The target is a DUF2730 family protein from Gammaproteobacteria.

Target sequence: MGSPNIPLWKFIFDIIQTTFTVGITIYVWILSKHKANASRIAALEDKATEELGQVKNRLTELETRLEHLPNREAIGNIHKRLDRQAETLHKMEGALDGVNDTSKLILEVLLKGDKS

Starting minibinder sequence: GLEELEETAEEQREAVARVREVAARLARRQAAGDDDEEANEEILELAIEVLSAIIELLRKLEKNIYAIEEVLEEELSSSNN

The two are predicted to dock like this:
């Protein structure tokens, strides 16, 4: 039987300290990764929103200029292309909203941390 | 000119296809219903890829709009002068 001795107590203490240190290191690594992803997503969403607004303004301006043109037959193909642009832009708005909603929900789950 | 308009339209078509492909991958990963941490991280990485593809497509749209404006100004110059 042996009495409790310094080697046994030190062994137990070393295990507890090592586990705590590894746990903190893993926690900090995970938190840094999620924070970096949140920052990247926020920056990309801001840029996408800004560029989408610029394209909408340019498209609206071009549509207004087309309505003042005297030769409507020469413009027919341009109108079809503009309709395609507007449709594509509308789809991009929907895709951006969907990605924004999904990423925010998942980031909140990951940043809160404890659902594994 | 008209060649630039056709070239930018093709670039736009390719960019739309890329956005559609990455968005479809994201939708399939979400529909799989996995809710563990690795699945959520993969979904976030796909979301980043979709956002990057959307930004690239928006720049192609802007380039296409400039090409359309150029063709329109050439037509107006030909008609009015």
């Amino acid at each position: 039987m042996g009495s409790p001795n310094i080697p046994l107590w030190k062994f137990i203490f070393d295990i507890i300290q090592t586990t705590f240190t590894v746990g903190i290191t893993i926690y900090v690594w995970i938190l840094s990764k999620h924070k970096a992803n949140a920052s990247r997503i926020a920056a990309l969403e801001d840029k996408a929103t800004e560029e989408l607004g610029q394209v909408k303004n340019r498209l609206t301006e071009l549509e207004t200029r087309l309505e003042h043109l005297p030769n409507r037959e020469a413009i027919g193909n341009i109108h079809k292309r503009l309709d395609r642009q507007a449709e594509t832009l509308h789809k991009m708005e929907g895709a951006l909203d969907g990605v924004n909603d999904t990423s925010k929900l998942i980031l909140e789950v990951l940043l809160k941390g404890d659902k594994s | 000119g008209l060649e630039e308009l056709e070239e930018t339209a093709e670039e736009q078509r390719e960019a739309v296809a890329r956005v559609r492909e990455v968005a479809a991958r994201l939708a399939r990963r979400q529909a799989a219903g996995d809710d563990d941490e690795e699945a959520n991280e993969e979904i976030l990485e796909l979301a980043i890829e979709v956002l990057s593809a959307i930004i690239e497509l928006l720049r192609k749209l802007e380039k296409n709009i400039y090409a359309i404006e150029e063709v329109l100004e050439e037509e107006l110059s030909s008609s009015n002068n």

All structures and outcomes here are computed predictions, and none has been tested experimentally.

## Variant 1: I43E+I48P+R59T

In the starting binder, I43 rests on target I106, I48 lies against target R40, I41 and L44, and R59 forms a salt bridge with target E51. The predicted call for these replacements is reduced binding. No reliable complex emerges. Proline disrupts helices, making I48P a natural suspect, but the other replacements also remove interface side chains.

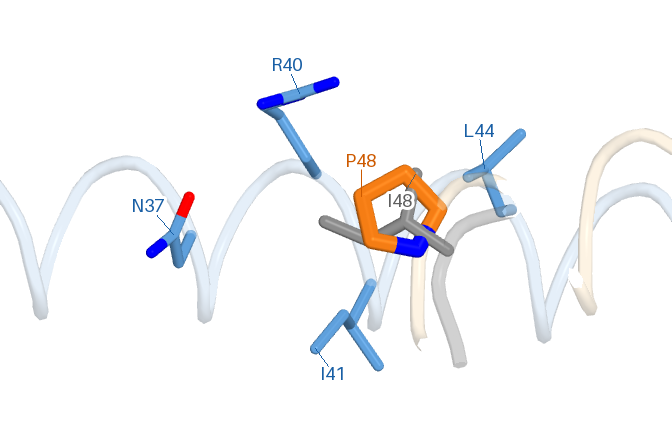
I48P overlaid on the starting pose, with the old side chain gray, the new one orange, and target N37, R40, I41 and L44 blue. The close-ups each come from a single predicted structure, whose polar contacts are dashed; some don't hold up in repeat predictions, and the text doesn't count them.

## Variant 2: L5D+L58F+I68Q

Binder L5 touches target R81, L58 sits among target A48, E51 and L52, and I68 meets target L62 and L82. With these replacements included, the binder is expected to fall far short of the starting design. Its placement is uncertain. Phenylalanine may crowd the leucine's site, while the polar replacements give up hydrophobic surface.

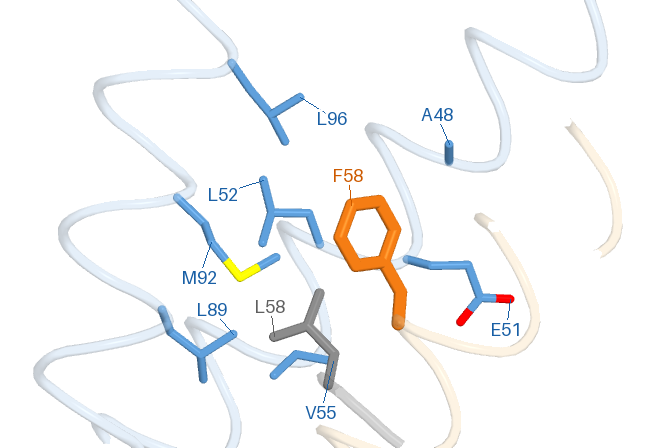
L58F among target A48, E51, L52, V55 and M92.

## Variant 3: L58R+L61I

Binder L58 contacts target A48, E51 and L52, and one helical turn along, L61 contacts target V55, Q85 and T88. Against the starting design, this variant is predicted to be weaker. No dependable geometry is available, but burying arginine's charge in a largely nonpolar site is a plausible cost.

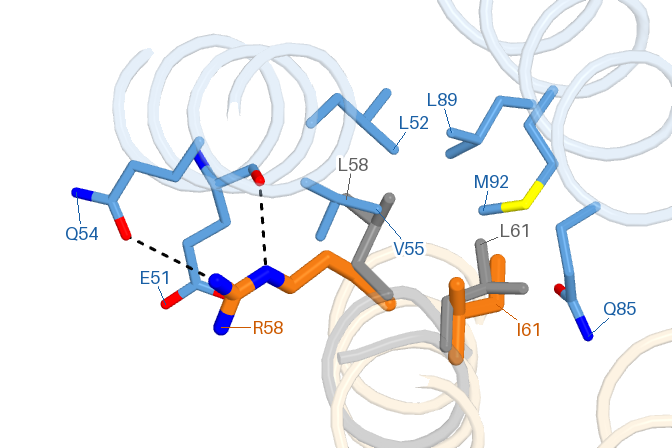
L58R+L61I near target E51, L52, V55, Q85 and L89.

## Variant 4: L51F+L76G

Binder L51 nestles among target I41, L44, E45 and V99, while L76 touches target L69. The pair leaves the design a weaker binder in the prediction, with no well-defined docking. The ring may be too bulky, and glycine both removes a side chain and tends to fray a helix end.

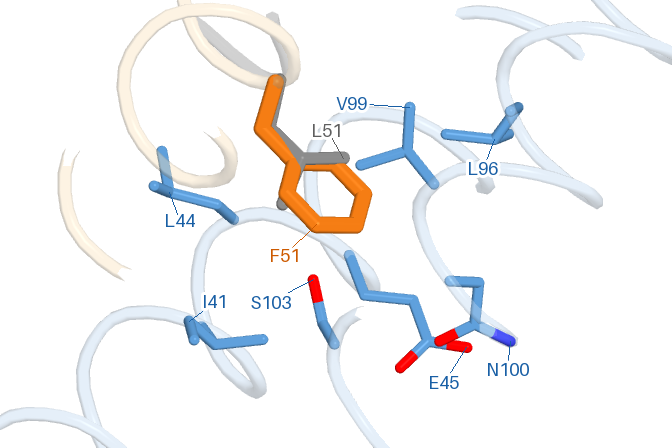
L51F among target I41, L44, E45 and V99.

## Variant 5: L44K+S79L

Binder L44 is surrounded by target I41, S103, I106 and L107, whereas the loop residue S79 only grazes target N71. Under these replacements, predicted affinity goes down. The new contacts cannot be assigned, though lysine in a hydrophobic patch seems a likelier cause than the peripheral loop change.

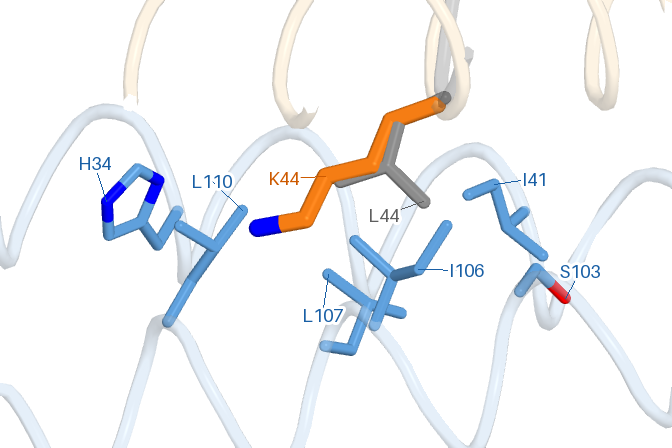
L44K overlaid on the starting pose, near target I41, I106, L107 and L110.

## Variant 6: I48R+E69L+L72E

Binder I48 lies against target R40, I41 and L44. Binder E69 pairs with target R58 and touches L62, and binder L72 meets target L66, L69 and I78. Here the prediction is reduced binding, without a trustworthy complex. Charging two hydrophobic positions and removing a salt bridge could each contribute.

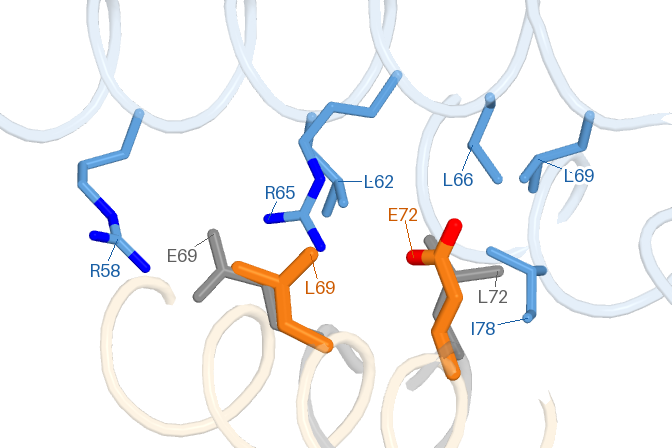
E69L+L72E overlaid on the starting pose, near target R58, L62, L66 and I78.

## Variant 7: Q12F+L58G

Binder Q12, on the first helix, hydrogen-bonds to target Q85, and L58 fills the space beside target A48, E51 and L52. Carrying both replacements, the binder is predicted to trail the starting design by a wide margin. The bound arrangement is unresolved. Glycine probably leaves a cavity and loosens the helix, and phenylalanine cannot keep the hydrogen bond.

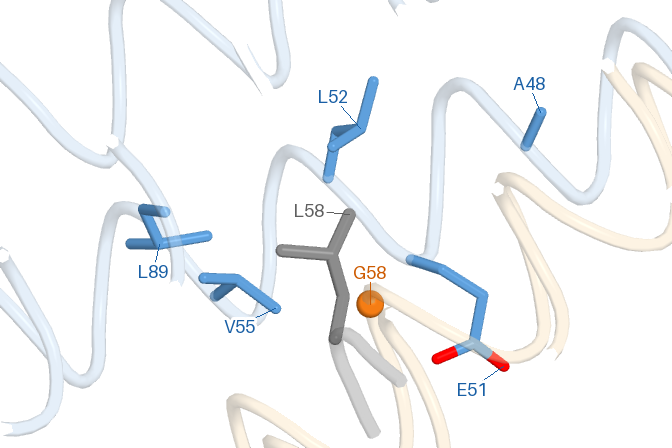
L58G beside target A48, E51, L52, V55 and L89.

## Variant 8: L61Q+Y66D

Binder L61 touches target V55, Q85 and T88, and Y66 leans on target R58. Compared with the starting design, this variant is predicted to be much stronger, and it becomes the best design so far.

Binder Q61 keeps contact with target V55 and T88 and hydrogen-bonds to both the backbone and side chain of target Q85. Binder D66 and the unchanged E62 gain salt bridges to target R58, although I68 loses target L62 and L72 loses target L69. The new polar pairings probably explain the gain, but neither replacement can be credited alone.

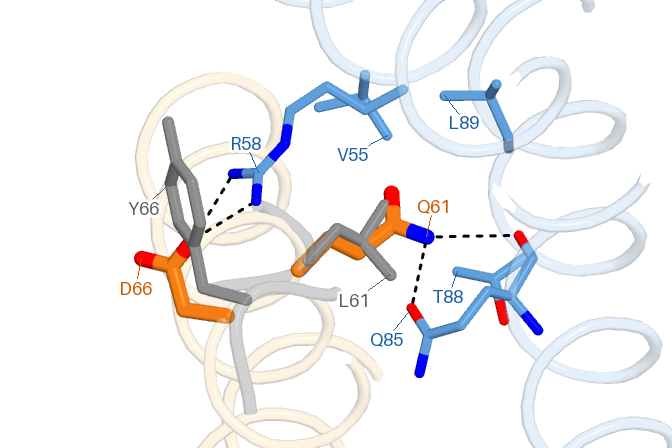
L61Q+Y66D with target V55, R58, Q85, T88 and L89.

## Variant 9: N64Q+I65D

Binder N64 brushes target Q85, and I65 rests against target R58 and L59. These replacements leave a weaker predicted binder than variant 8. Both new side chains hydrogen-bond to target Q85, but binder Q12 loses its bond there, and I68 loses target R81 and L82. Added hydrogen bonds may count for little when they displace existing contacts.

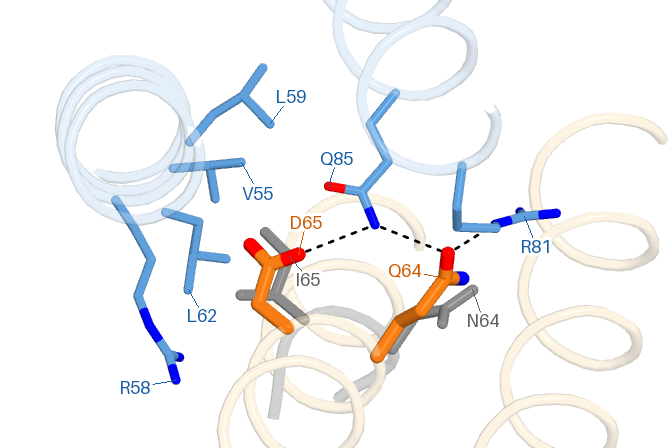
N64Q+I65D near target R58, L59, L62, R81 and Q85.

## Variant 10: I54V+E69Q

Binder I54 contacts target A95 and L96, and E69 forms a salt bridge with target R58. Under this pair, computed affinity drops sharply. Binder V54 touches target M92 and L96, Q69 makes a hydrogen bond to target R58, and V19 loses target M92. The smaller side chain and the missing charge may both matter, conservative as they look.

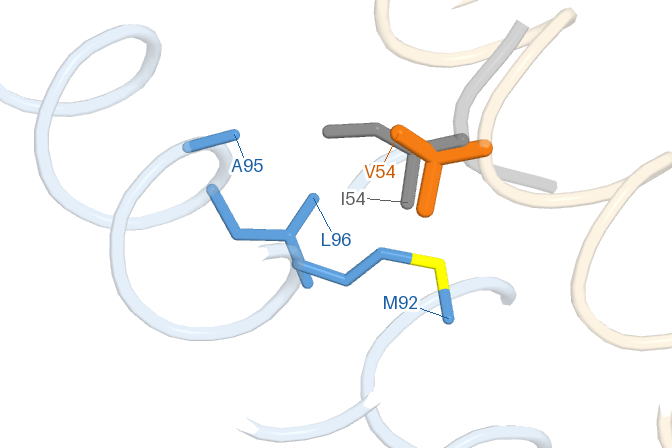
I54V beside target M92, A95 and L96.

## Variant 11: N40F+L58Q+N64Y

Binder N40 meets target I106 and L110, L58 meets target A48, E51 and L52, and N64 lightly touches target Q85. The predicted call is greatly reduced binding. Binder F40 adds target V109, Y64 hydrogen-bonds to target R81, and Q58 bonds to the backbone of target A48. Meanwhile, binder V19 loses target M92 and I68 loses target R81. Burying an amide at position 58 may outweigh the additions.

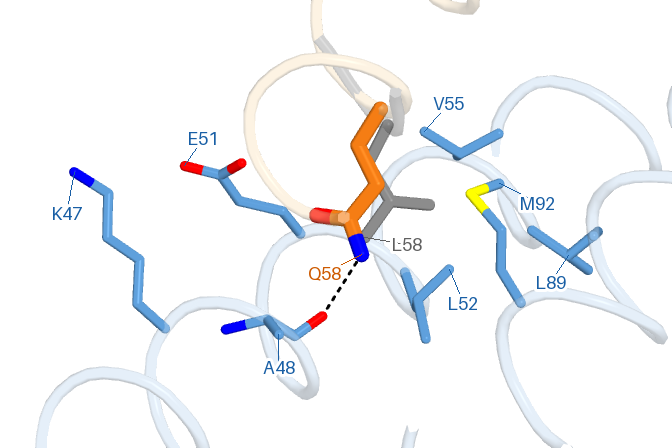
L58Q among target A48, E51, L52 and M92.

## Variant 12: Q12F+L44D

Binder Q12 bonds to target Q85, and L44 sits among target I41, S103, I106, L107 and L110. With this pair present, the binder is expected to perform far below variant 8. No credible docking is obtained. Stripping water from aspartate in that nonpolar patch is probably costly, and the loss of Q12's bond may add to it.

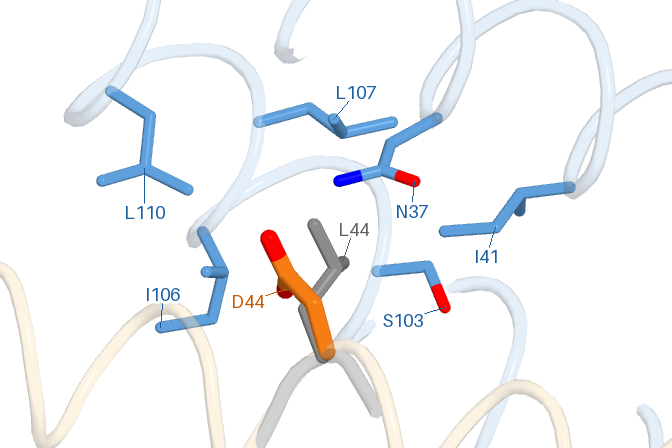
L44D overlaid on the earlier pose, near target I41, I106, L107 and L110.

## Variant 13: Q61H+E73I

Binder Q61 hydrogen-bonds to target Q85, and E73 pairs with target R65. Set against variant 8, the modelled binding is much weaker, and the binder's position is unclear. Histidine's rigid ring may fit poorly at 61, while isoleucine cannot preserve the salt bridge.

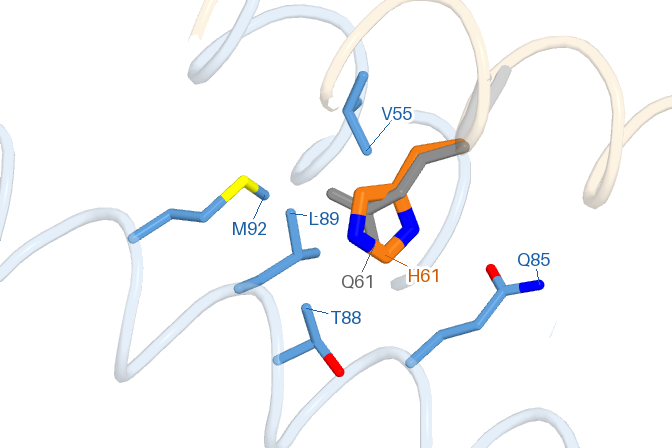
Q61H near target V55, Q85, T88, L89 and M92.

## Variant 14: E37I+S52E+D66Y

Binder E37 skims target H34 and L110, S52 just reaches target L44, and D66 pairs with target R58. These replacements make a stronger predicted binder, now the best design so far.

Binder E52 forms a salt bridge with target R40 and lies against target L44, while I37 and the restored Y66 make only glancing contact. Binder E41 and N64 gain hydrogen bonds to target H34 and Q85, respectively. The new salt bridge is a tempting explanation, but this variant does not isolate it.

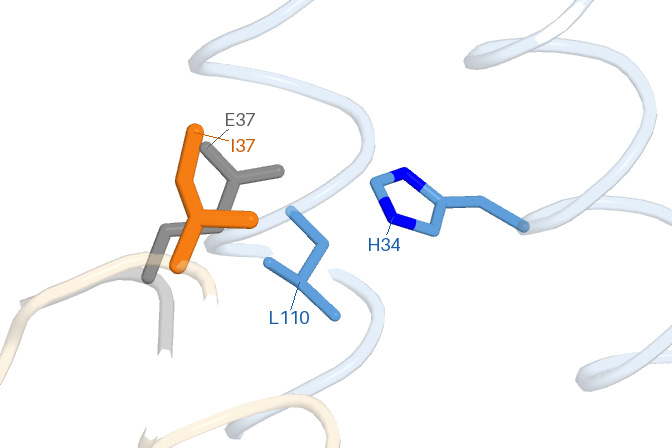
E37I near target H34 and L110.

## Variant 15: I65E+I68R

Binder I65 contacts target R58, L59 and Q85, and I68 contacts target R81 and L82. Under these replacements, predicted affinity falls steeply, and no reliable complex forms in the model. Both charges would face target leucines, and the new arginine may also be repelled by target R81.

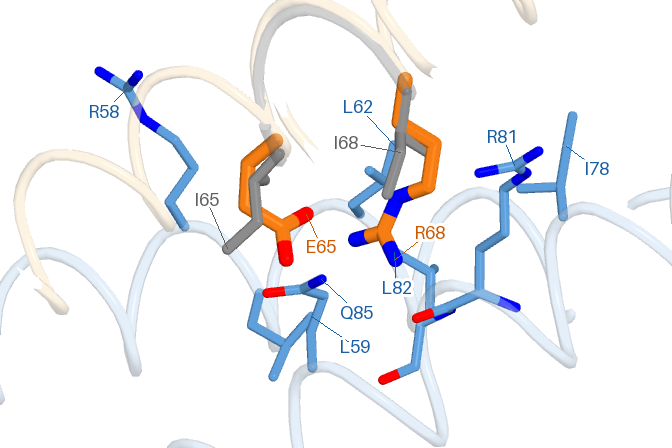
I65E+I68R overlaid on the earlier pose, near target R58, L59, R81 and L82.

## Variant 16: E52D+L72F

Binder E52 pairs with target R40, and L72 touches target L66 and I78. The prediction for this pair is reduced binding. Binder D52 keeps the salt bridge, and F72 adds target L62 and L69. Binder E62 now lies near the like-charged target E51, but the contacts do not clearly explain the decline.

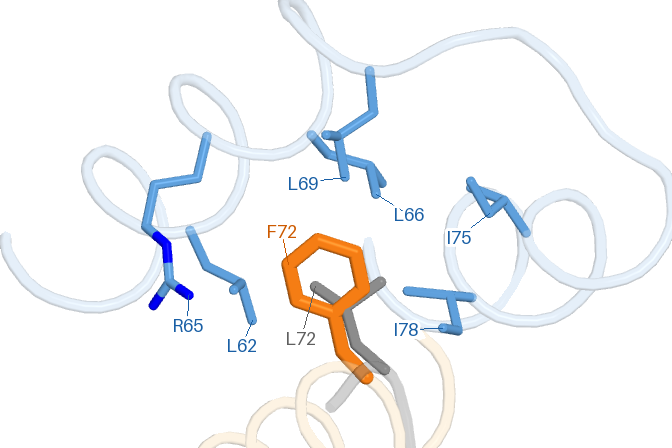
L72F among target L62, L66, L69 and I78.

## Variant 17: I37F+L57I+N64Q

Binder I37 grazes target L110, L57 rests on target M92, and N64 bonds to target Q85. With all three replacements included, the binder is expected to lag far behind variant 14. Each new residue keeps its partner, but binder V19 loses target M92 and I65 loses target Q85. These modest shifts do not readily account for so large a drop.

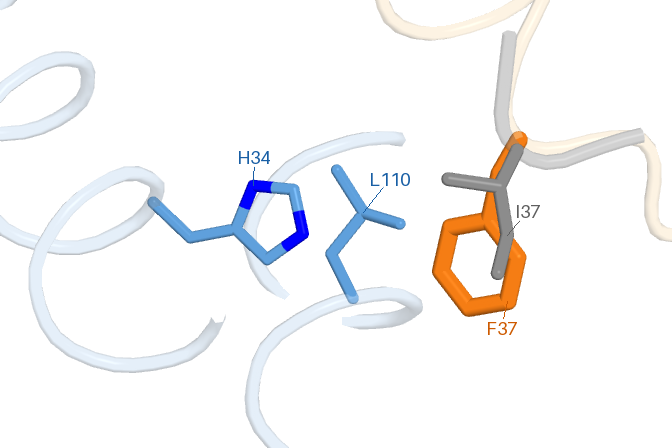
I37F near target H34 and L110.

## Variant 18: L57A+Q61I

Binder L57 lies against target M92, while Q61 touches target V55 and hydrogen-bonds to target Q85. Versus variant 14, predicted binding is stronger, making this the best design so far.

Binder A57 scarcely reaches target M92, which binder L58 now contacts, and I61 settles against target T88 and L89. Binder E62 and Y66 gain packing against target V55 and R58, respectively. A closer fit may more than repay the lost hydrogen bonds, though the two replacements cannot be separated.

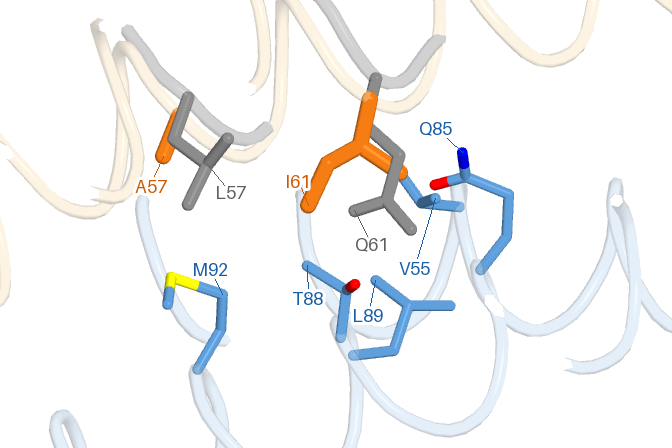
L57A+Q61I with target V55, Q85, T88, L89 and M92.

## Variant 19: E52V+E62W

Binder E52 pairs with target R40 and touches target L44, and E62 contacts target V55. The pair leaves the design about as good a binder in the prediction, and it is not carried forward. Binder V52 keeps only target L44, while W62 spreads over target Q54, V55 and R58. Added packing may offset the lost salt bridge, or neither may matter much.

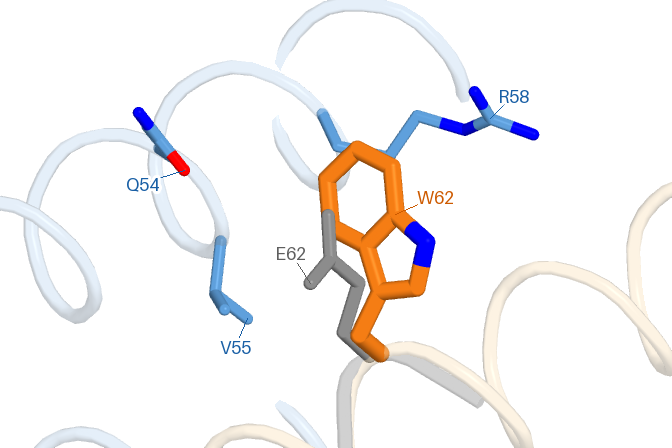
E62W beside target Q54, V55 and R58.

## What the predictions favor

The best design overall is variant 18, predicted to bind far better than the start. Its net replacements are E37I+S52E+L57A+L61I.

Final sequence: GLEELEETAEEQREAVARVREVAARLARRQAAGDDDIEANEEILELAIEVLEAIIEALRKIEKNIYAIEEVLEEELSSSNN

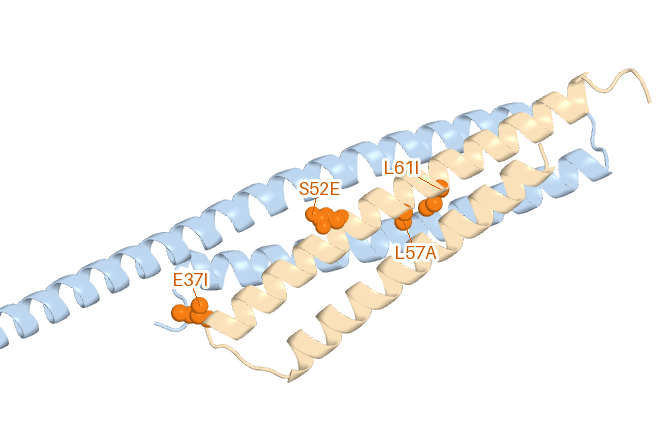
The final complex, with the target pale blue, the binder pale orange, and side chains that differ from the start as orange spheres.

The predictions favor a long aliphatic stripe on the binder's second helix: L44, I48, L51, I54, I55, L58, I65, I68 and L72. Every variant replacing one of these fares worse, with L58 the most often varied, although each such variant also changes something else and I55 is untested. Binder position 61 can take glutamine, which bonds to target Q85, but isoleucine combined with a small alanine at 57 does better.

Polar partners border the stripe in the best model. Binder E69 and E73 meet the target's R58 and R65 patch, E41 pairs with target K33, R59 with target E51, and Q12 bonds to target Q85. Binder positions 52 and 62 appear more permissive, accepting either two glutamates or valine with tryptophan.

The predictions argue against charges, glycine, proline or aromatic rings in the stripe, and against removing the acids at binder positions 69 and 73. An extra hydrogen bond or a larger contact patch is no assurance of a predicted gain, especially when neighboring contacts are lost.